Single swaps in a minibinder against a bacterial SRPBCC domain-containing protein

The target was an SRPBCC domain-containing protein from bacteria, with the sequence: MVTIRPTPLGAAMKQYAASTSINAPVERIWAILTDGSTWTDWNPTVVKFEGTIAEGETVKVYPAINPKRAFPVKVRHMHAPRVMVWEGGMPLGLFRGTRTFELNGSDSGGVEFAMREVYSGPLSPLIGRSIPNLQPEFEKFAAALKARAEAG

The starting design was a 65-residue minibinder: MSEKEKKLRKKSKKEREKLFSKEALEIVKKLEKAGASDKTQLKTLKELMKEYGFGKDDYGVPAFD

Computed backbone of the complex, before any changes:
């Protein structure tokens, strides 16, 4: 069971997180994760994807839960094959969503995949209360990435 | 189109974002103090966005439906 974790400093920041252990080489997982052109082949949370996943690029994600809306996000940081950070939201930091994807080796072998999303900015209390519960989408993403990476 | 909208269309995107951001903070604070529902606040924010020449696809904000 995956639950939403509150911020340790007591701030009422909404966030989502999912993780799973993947029995595949880290380079294979990274290639699948960062090839946006194939996302709709394996990823049930996305119905359309536009753009190239590369540092500094803006990509557009059309999520299954809101399929007619483009969600433009900037690929803020990439450090292959370990971490990728996406940022989206409103101008001047009014509202920001920060999504982090991480791949780490585990003590038991395999690769630990983690993704999380944190919201910030002065409008985040209002906007955060109105965001649908994305925890099932995060869980589906992690499970689908695992399935795709392990099938090879 | 209102006179305000006509004037805003003459401004750069960067200028409109600055003005929008200031007014958005002010109006959301005012509505919250008045006890307006989240739905009313979001609707007002979306209408303000449109007035400044921005659509819901310009920003990745899931609540703007």
């Amino acid at each position: 069971m995956v639950t939403i974790r509150p911020t340790p400093l007591g701030a009422a920041m909404k966030q989502y997180a999912a993780s799973t252990s993947i029995n595949a080489p880290v380079e294979r997982i990274w290639a699948i994760l960062t090839d946006g052109s194939t996302w709709t082949d394996w990823n049930p949370t996305v119905v359309k994807f536009e753009g190239t996943i590369a540092e500094g690029e803006t990509v557009k994600v059309y999520p299954a839960i809101n399929p007619k809306r483009a969600f433009p996000v900037k690929v803020r940081h990439m450090h292959a094959p370990r971490v990728m950070v996406w940022e989206g939201g409103m101008p001047l930091g009014l509202f920001r969503g920060t999504r982090t994807f991480e791949l780490n080796g585990s003590d038991s072998g395999g690769v630990e995949f983690a993704m999380r999303e944190v919201y910030s900015g002065p409008l985040s209390p209002l906007i955060g209360r109105s965001i649908p519960n994305l925890q099932p989408e995060f869980e589906k993403f992690a499970a689908a990435l695992k399935a795709r990476a392990e099938a090879g | 189109m209102s006179e305000k909208e006509k004037k805003l269309r003459k401004k750069s995107k960067k200028e409109r974002e600055k003005l929008f951001s200031k007014e958005a903070l002010e109006i959301v604070k005012k509505l919250e103090k008045a006890g307006a529902s989240d739905k009313t606040q979001l609707k007002t924010l979306k209408e303000l966005m449109k007035e400044y020449g921005f659509g819901k696809d310009d920003y990745g904000v899931p609540a703007f439906d």

All structures and binding effects described here were computed, and none was measured.

The first step changed the binder's Asp38 to Asn, with the starting design as the reference. In the third helix, Asp38 lay against the target's Leu126 and formed a salt bridge with its Arg129. Predicted binding was about the same, so the swap was not kept. Asn38 hydrogen-bonded to the target's Arg129 and Ser130, which suggested that a neutral polar group could stand in for the charge.

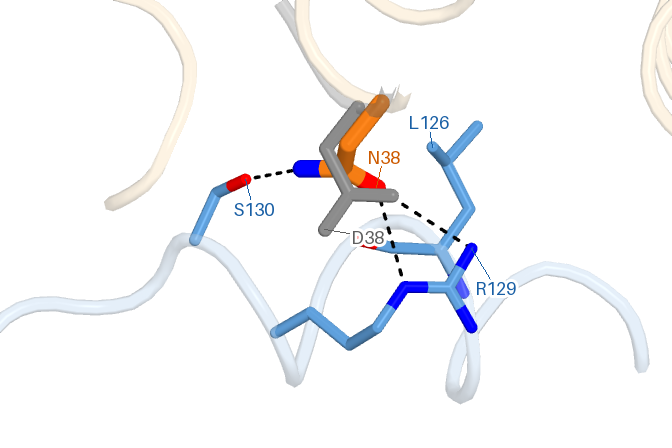
Asp38 to Asn near the target's Leu126, Arg129 and Ser130, with the old side chain in gray, the new one in orange and target residues in blue. In every panel, a dashed line is a polar contact in that particular model; some don't hold up in repeat predictions, and the text doesn't count them.

The next swap was Tyr59 to His, in the binder's C-terminal loop, where the tyrosine rested on the target's Gly89, Met90 and Pro91. The calculation had no real preference, and Tyr59 stayed. His59 left that patch and hydrogen-bonded to the target's Arg69, while the binder's Gly60 gained a backbone hydrogen bond with the target's Gly89. The binder's Lys18 and Ser21 lost touch with the target's Leu92, and its Asp57 lost a salt bridge to Arg69. Gains and losses may have cancelled.

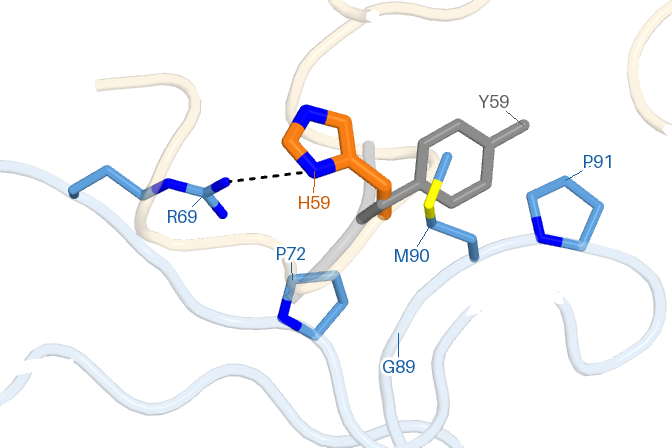
Tyr59 to His, with the target's Arg69, Gly89, Met90 and Pro91.

Step 3 took Leu45 to Phe in the binder's third helix, where the leucine touched the target's Leu123. This swap was expected to hurt and was dropped. Phe45 reached the target's Met90 as well as Leu123, and the binder's Phe64 picked up the target's Ile127. The added contacts did not explain the loss, though a rigid ring may have fitted the space less comfortably than leucine.

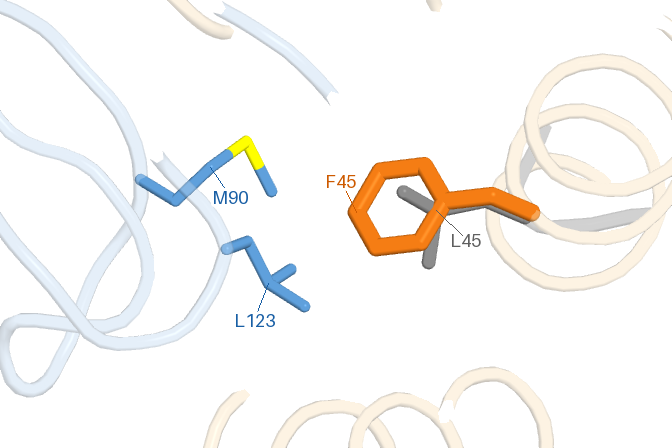
Leu45 to Phe, with the target's Met90 and Leu123.

Glu32 to Asp shortened a side chain in the binder's second helix that had no lasting contact with the target. The variant performed like the reference in silico and was set aside. Asp32 made no steady contact either, so the interface probably had little to register.

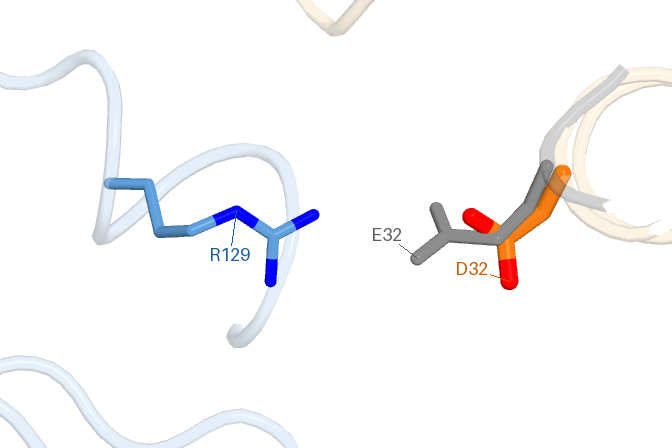
Glu32 to Asp, with the target's Arg129.

Step 5 changed the binder's Asp38 to Glu, again at the residue that met the target's Leu126 and Arg129. Predicted binding was weaker, and Asp38 remained. Glu38 preserved both the Leu126 contact and the salt bridge, and also lay against Arg129, so no lost contact accounted for the result. Since Asn had been tolerated, length seemed to matter more than charge, perhaps because the extra methylene was awkward to accommodate.

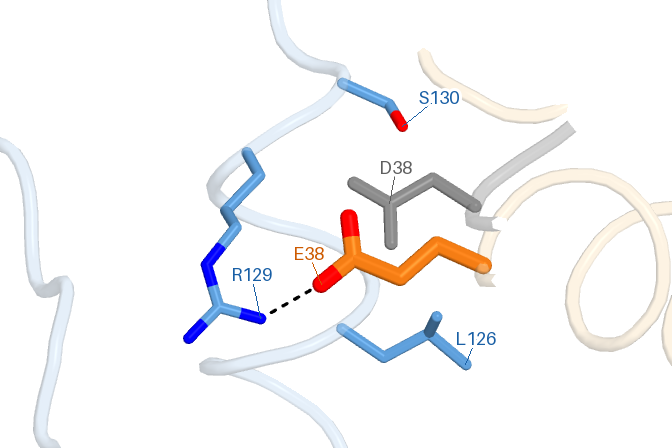
Asp38 to Glu, with the target's Leu126, Arg129 and Ser130.

Val61 to Ile came next. This binder loop residue sat among the target's Gly89, Met90, Phe95 and Ile127, with its backbone hydrogen-bonded to the target's Arg69. The swap was expected neither to help nor to hurt, and the reference stood. Ile61 retained the backbone bond and the contacts with Met90 and Ile127 but gave up Gly89 and Phe95, and the binder's Phe64 came off Met90. The site appeared to accept either branched hydrophobic residue, with no reward for the larger one.

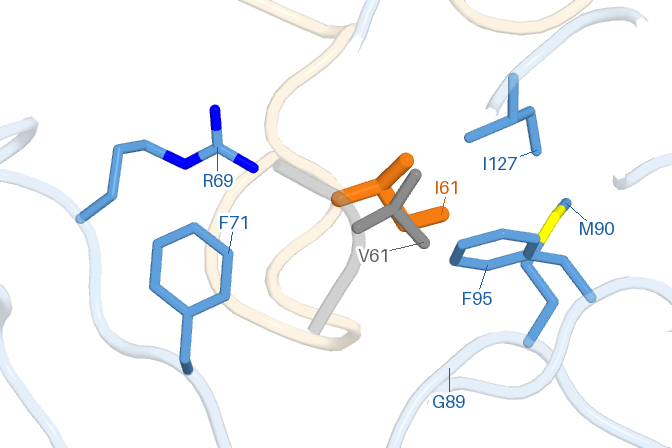
Val61 to Ile, with the target's Arg69, Gly89, Met90, Phe95 and Ile127.

In step 7 the swap was Asp57 to Tyr, also in the binder's loop. The aspartate made a salt bridge with the target's Arg69 and a hydrogen bond to the backbone of its Ala70. By the model, the variant was about as likely to bind, and it was not taken forward. Tyr57 replaced both bonds with packing against Arg69, which the binder's Asp65 also came to lean on as its Lys56 stopped doing so. Aromatic rings often sit well against arginine, and that may have offset the missing charge.

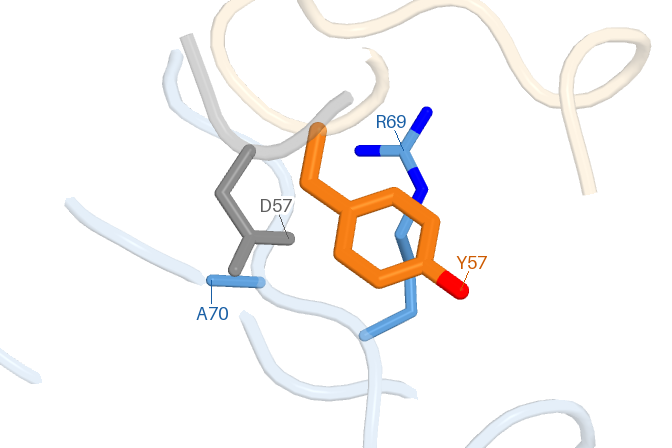
Asp57 to Tyr, with the target's Arg69 and Ala70.

Phe64 to Tyr added a hydroxyl to a binder loop residue that touched the target's Met90. Predicted binding hardly moved, so Phe64 was retained. Tyr64 left Met90 and only grazed the target's Arg69. Elsewhere, the binder's Lys56 and Asp57 gained contacts with the target's Lys68 backbone and Ala70, respectively. Asp57 lost its salt bridge, and the binder's Tyr59 and Ala63 slipped off the target's Met90 and Ser130. The loop seemed able to settle in another, comparable arrangement.

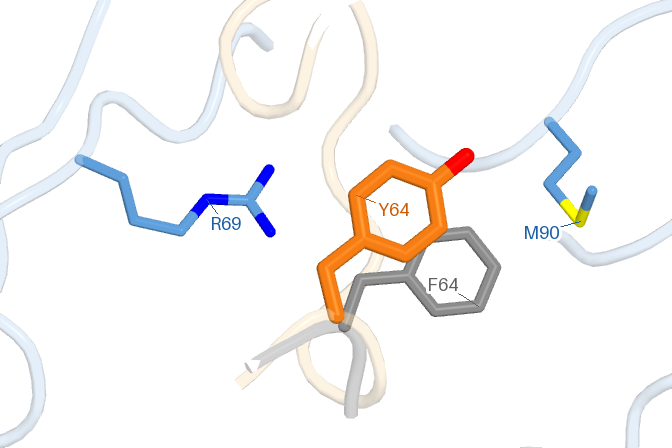
Phe64 to Tyr, with the target's Arg69 and Met90.

Step 9 changed Ala63 to Val, where the binder's loop brushed the target's Ser130. The calculation rated the two designs about equally, and the reference was unchanged. Val63 extended to the target's Ile131 while still touching Ser130. There was apparently room for a branched side chain, but little to gain from it.

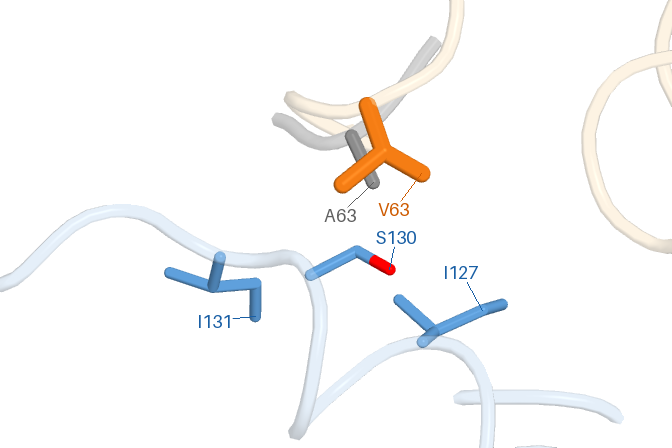
Ala63 to Val, with the target's Ile127, Ser130 and Ile131.

Ser21 to Trp was tried in the binder's second helix, where the serine faced the target's loop residues Leu92 and Leu94. Predicted binding was far weaker, and the swap was discarded. Trp21 still touched both leucines, but the binder's Lys18 lost its contact with Leu92. The likely trouble was bulk: where a helix lies close against a loop, a large indole can prevent its neighbours from seating properly, even on a hydrophobic surface.

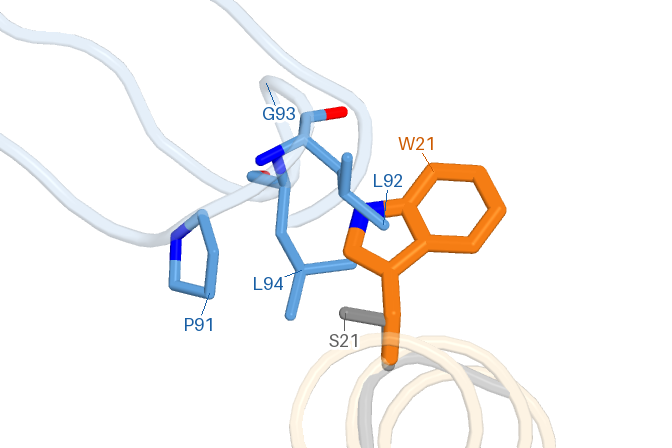
Ser21 to Trp, with the target's Pro91, Leu92, Gly93 and Leu94.

Step 11 took the binder's Asp57 to Asn, at the residue bonded to the target's Arg69 side chain and Ala70 backbone. The variant was level with the reference in silico and was not kept. Asn57 hydrogen-bonded to Arg69, held on to the Ala70 backbone and added packing against Ala70. Together with the tyrosine result, this suggested that the salt bridge was replaceable.

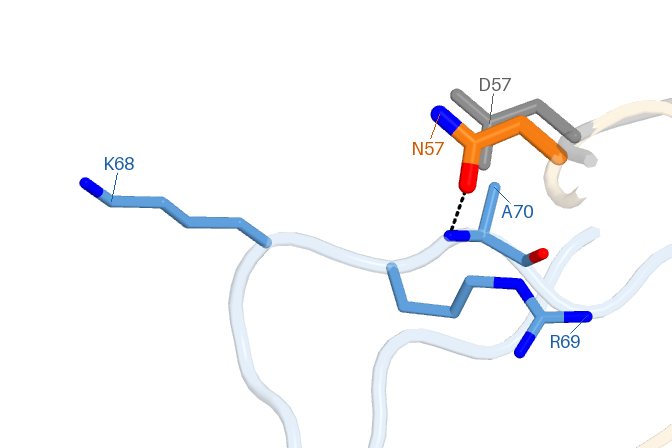
Asp57 to Asn, with the target's Lys68, Arg69 and Ala70.

Tyr59 to Phe removed the hydroxyl from the binder's ring that lay over the target's Gly89, Met90 and Pro91. The swap was favored by the calculation, and this design became the reference. Phe59 stayed on Met90 and Pro91, and its backbone hydrogen-bonded to the target's Arg69. The binder's Gly60 formed a backbone bond with Gly89, and its Asp57 and Pro62 gained the target's Ala70 and Phe95, respectively. The binder's Asp65 lost its bonds to the target's Asn66 and Arg69. Similar backbone bonds had appeared with His59 to no benefit, so the likelier cause was a fully nonpolar ring on a nonpolar patch.

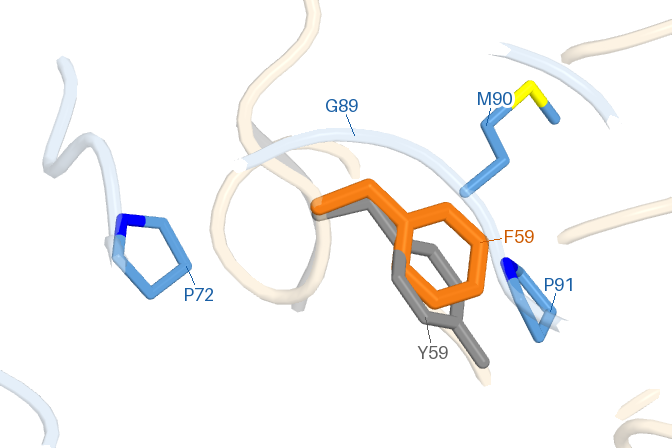
Tyr59 to Phe, with the target's Pro72, Gly89, Met90 and Pro91.

Step 13 added Ile27 to Arg to the Phe59 design. The isoleucine, in the binder's second helix, had no steady contact with the target. The variant outperformed the reference in silico and replaced it, carrying both Phe59 and Arg27 forward. Arg27 did not engage the target either, and the only contact change was that the binder's Val28 let go of the target's Leu126. The contacts did not explain the gain. Arginine suits helices and solvent, so an effect on the binder's own fold was one possibility.

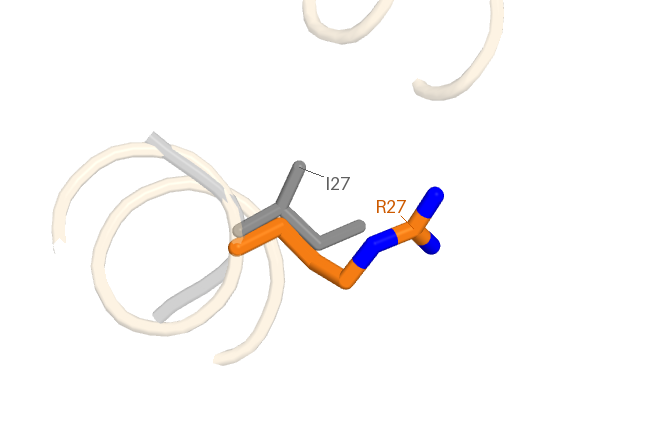
Ile27 to Arg, with no target residue close enough to be drawn.

Arg9 to Lys exchanged one positive residue for another in the binder's first helix, at a position that did not engage the target. Predicted binding was essentially unchanged, and Arg9 stayed. Lys9 was also clear of the interface, which probably explained the indifference.

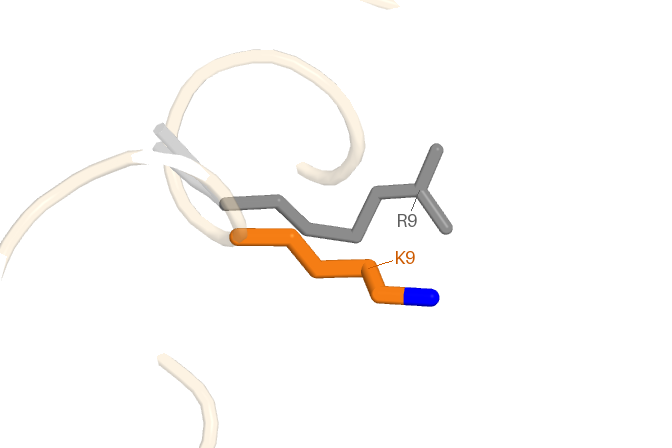
Arg9 to Lys, with no target residue near enough to appear.

Step 15 changed the binder's Ser21 to Ala. In the current reference, the serine touched the target's Leu92 and hydrogen-bonded to the backbone of its Pro91. The model found the variant about equally likely to bind, and the serine was kept. Ala21 maintained the Leu92 contact without the hydrogen bond. Set beside the tryptophan result, this implied that being small mattered more here than having a hydroxyl.

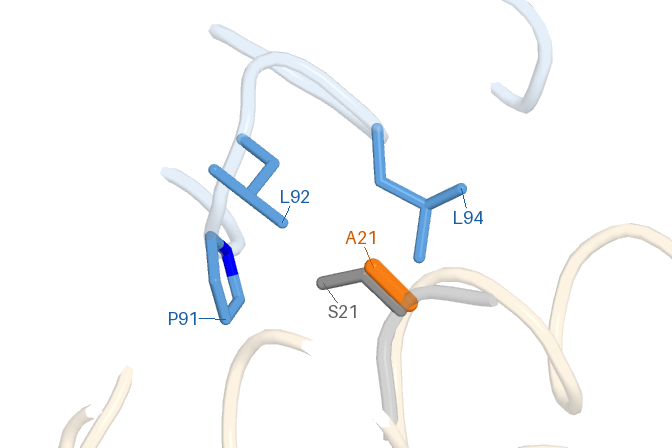
Ser21 to Ala, with the target's Pro91, Leu92 and Leu94.

Val28 to Arg altered a residue in the binder's second helix that rested on the target's Leu123. The swap was disfavored by the calculation and went no further. Arg28 touched the target's Leu123 and Leu126, and the binder's Phe20 gained the target's Leu94, but the new positive charge sat close to the target's Arg129. Repulsion, together with a charged group beside nonpolar residues, probably outweighed the added packing. Unlike neighbouring position 27, this position faced the target.

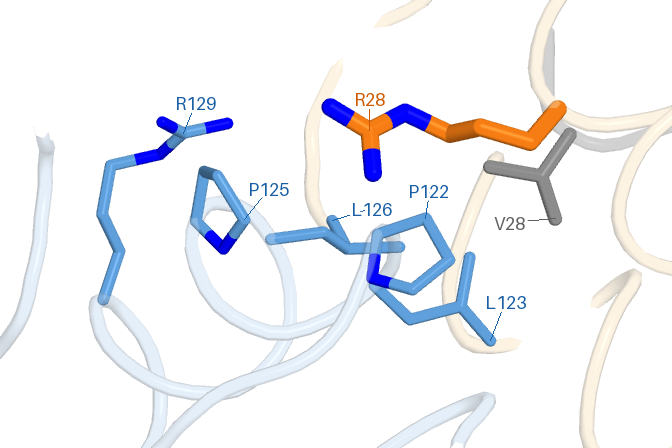
Val28 to Arg, with the target's Leu123, Leu126 and Arg129.

In step 17, Asp65 to Glu lengthened the binder's C-terminal residue, which in the reference hydrogen-bonded to the target's Asn66. No appreciable change in binding was predicted, and the reference held. Glu65 made only glancing contact with the target's Asn66 and Arg69, while the binder's Met49 came to touch the target's Met90. Chain ends are often mobile, so the lost bond may have been worth little.

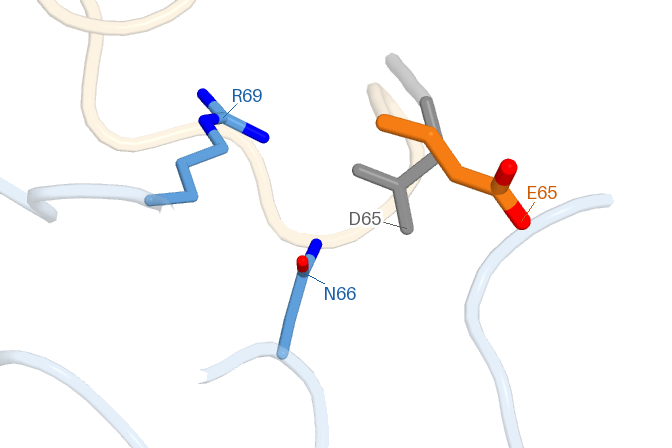
Asp65 to Glu, with the target's Asn66 and Arg69.

Leu45 to Gln put a polar side chain in the binder's third helix, where the leucine now contacted both Met90 and Leu123 of the target. The variant underperformed in silico, so Leu45 remained. Gln45 scarcely reached either residue, and the binder's Phe64 lost a backbone hydrogen bond to the target's Arg69. An amide was probably a poor partner for this greasy surface. With Phe also disfavored, the site seemed to select for shape as well as hydrophobicity.

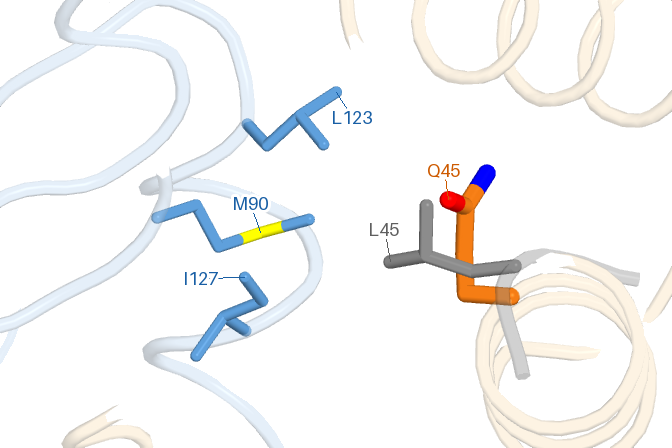
Leu45 to Gln, with the target's Met90, Leu123 and Ile127.

Step 19 changed Lys18 to Arg in the binder's second helix, where the lysine lay along the target's Leu92. The calculation put the variant on a par with the reference, and it was not adopted. Arg18 made the same contact, presumably because both side chains offer a long aliphatic stem to a leucine.

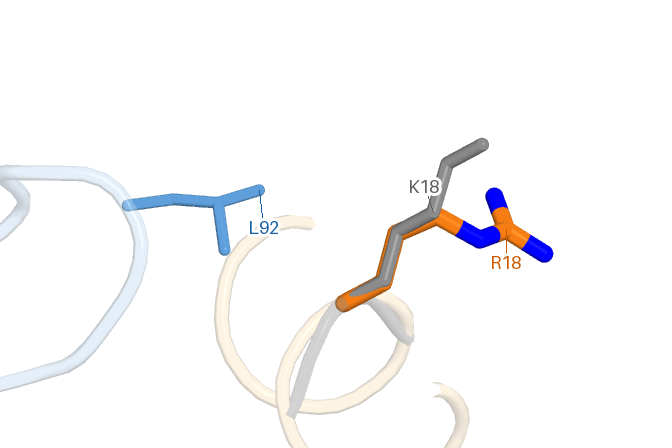
Lys18 to Arg, with the target's Leu92.

The best design overall was the one from step 13, combining Tyr59 to Phe with Ile27 to Arg. Its predicted binding was stronger than that of the starting design, and its interface was modelled with confidence.

Its sequence was: MSEKEKKLRKKSKKEREKLFSKEALERVKKLEKAGASDKTQLKTLKELMKEYGFGKDDFGVPAFD

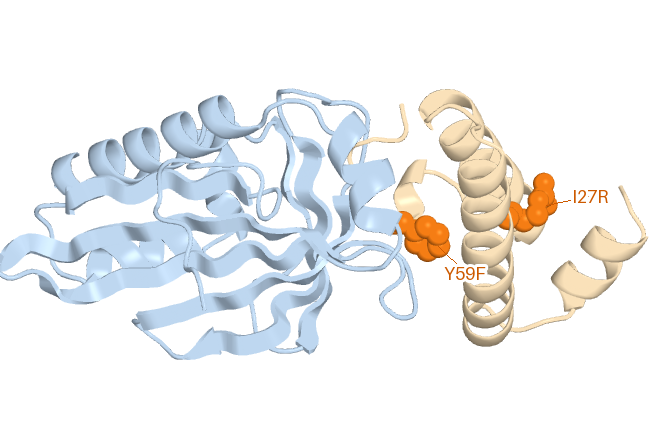
The whole final complex, with the target in pale blue, the binder in pale orange and the side chains that differ from the start as orange spheres.

For this target, the predictions favored well-fitted hydrophobic cover of the loop from Met90 to Phe95 and of the helix bearing Leu123, Leu126 and Ile127. The binder's Glu17, Lys18, Phe20, Ser21 and Leu25 lined the target's loop, while its Val28, Gln41, Leu42 and Leu45 met the helix. Among the residues tried, the calculation preferred a small one at binder position 21 (Ser or Ala), Val at 28 and Leu at 45. In the binder's loop it favored Phe at 59, over the target's Met90 and Pro91, and accepted Val or Ile at 61, beside Pro62 on the target's Phe71, Phe95 and Ile131.

The polar contacts were more forgiving in the predictions. The binder's Lys56, Val61 and Phe64 held the target's Arg69 through their backbones, and position 57 accepted Asp, Asn or Tyr. Binder position 38, facing the target's Arg129, suited a short polar side chain, either Asp or Asn. The swaps tried at binder positions 9, 18, 32 and 63 to 65 made little difference, and Arg was favored at 27, away from the interface, for reasons that remained unclear. The predictions argued against bulk at 21, a positive charge at 28, the longer acid at 38, and an aromatic ring or polar amide at 45. Extra contacts alone were no guide, since several disfavored swaps had added them.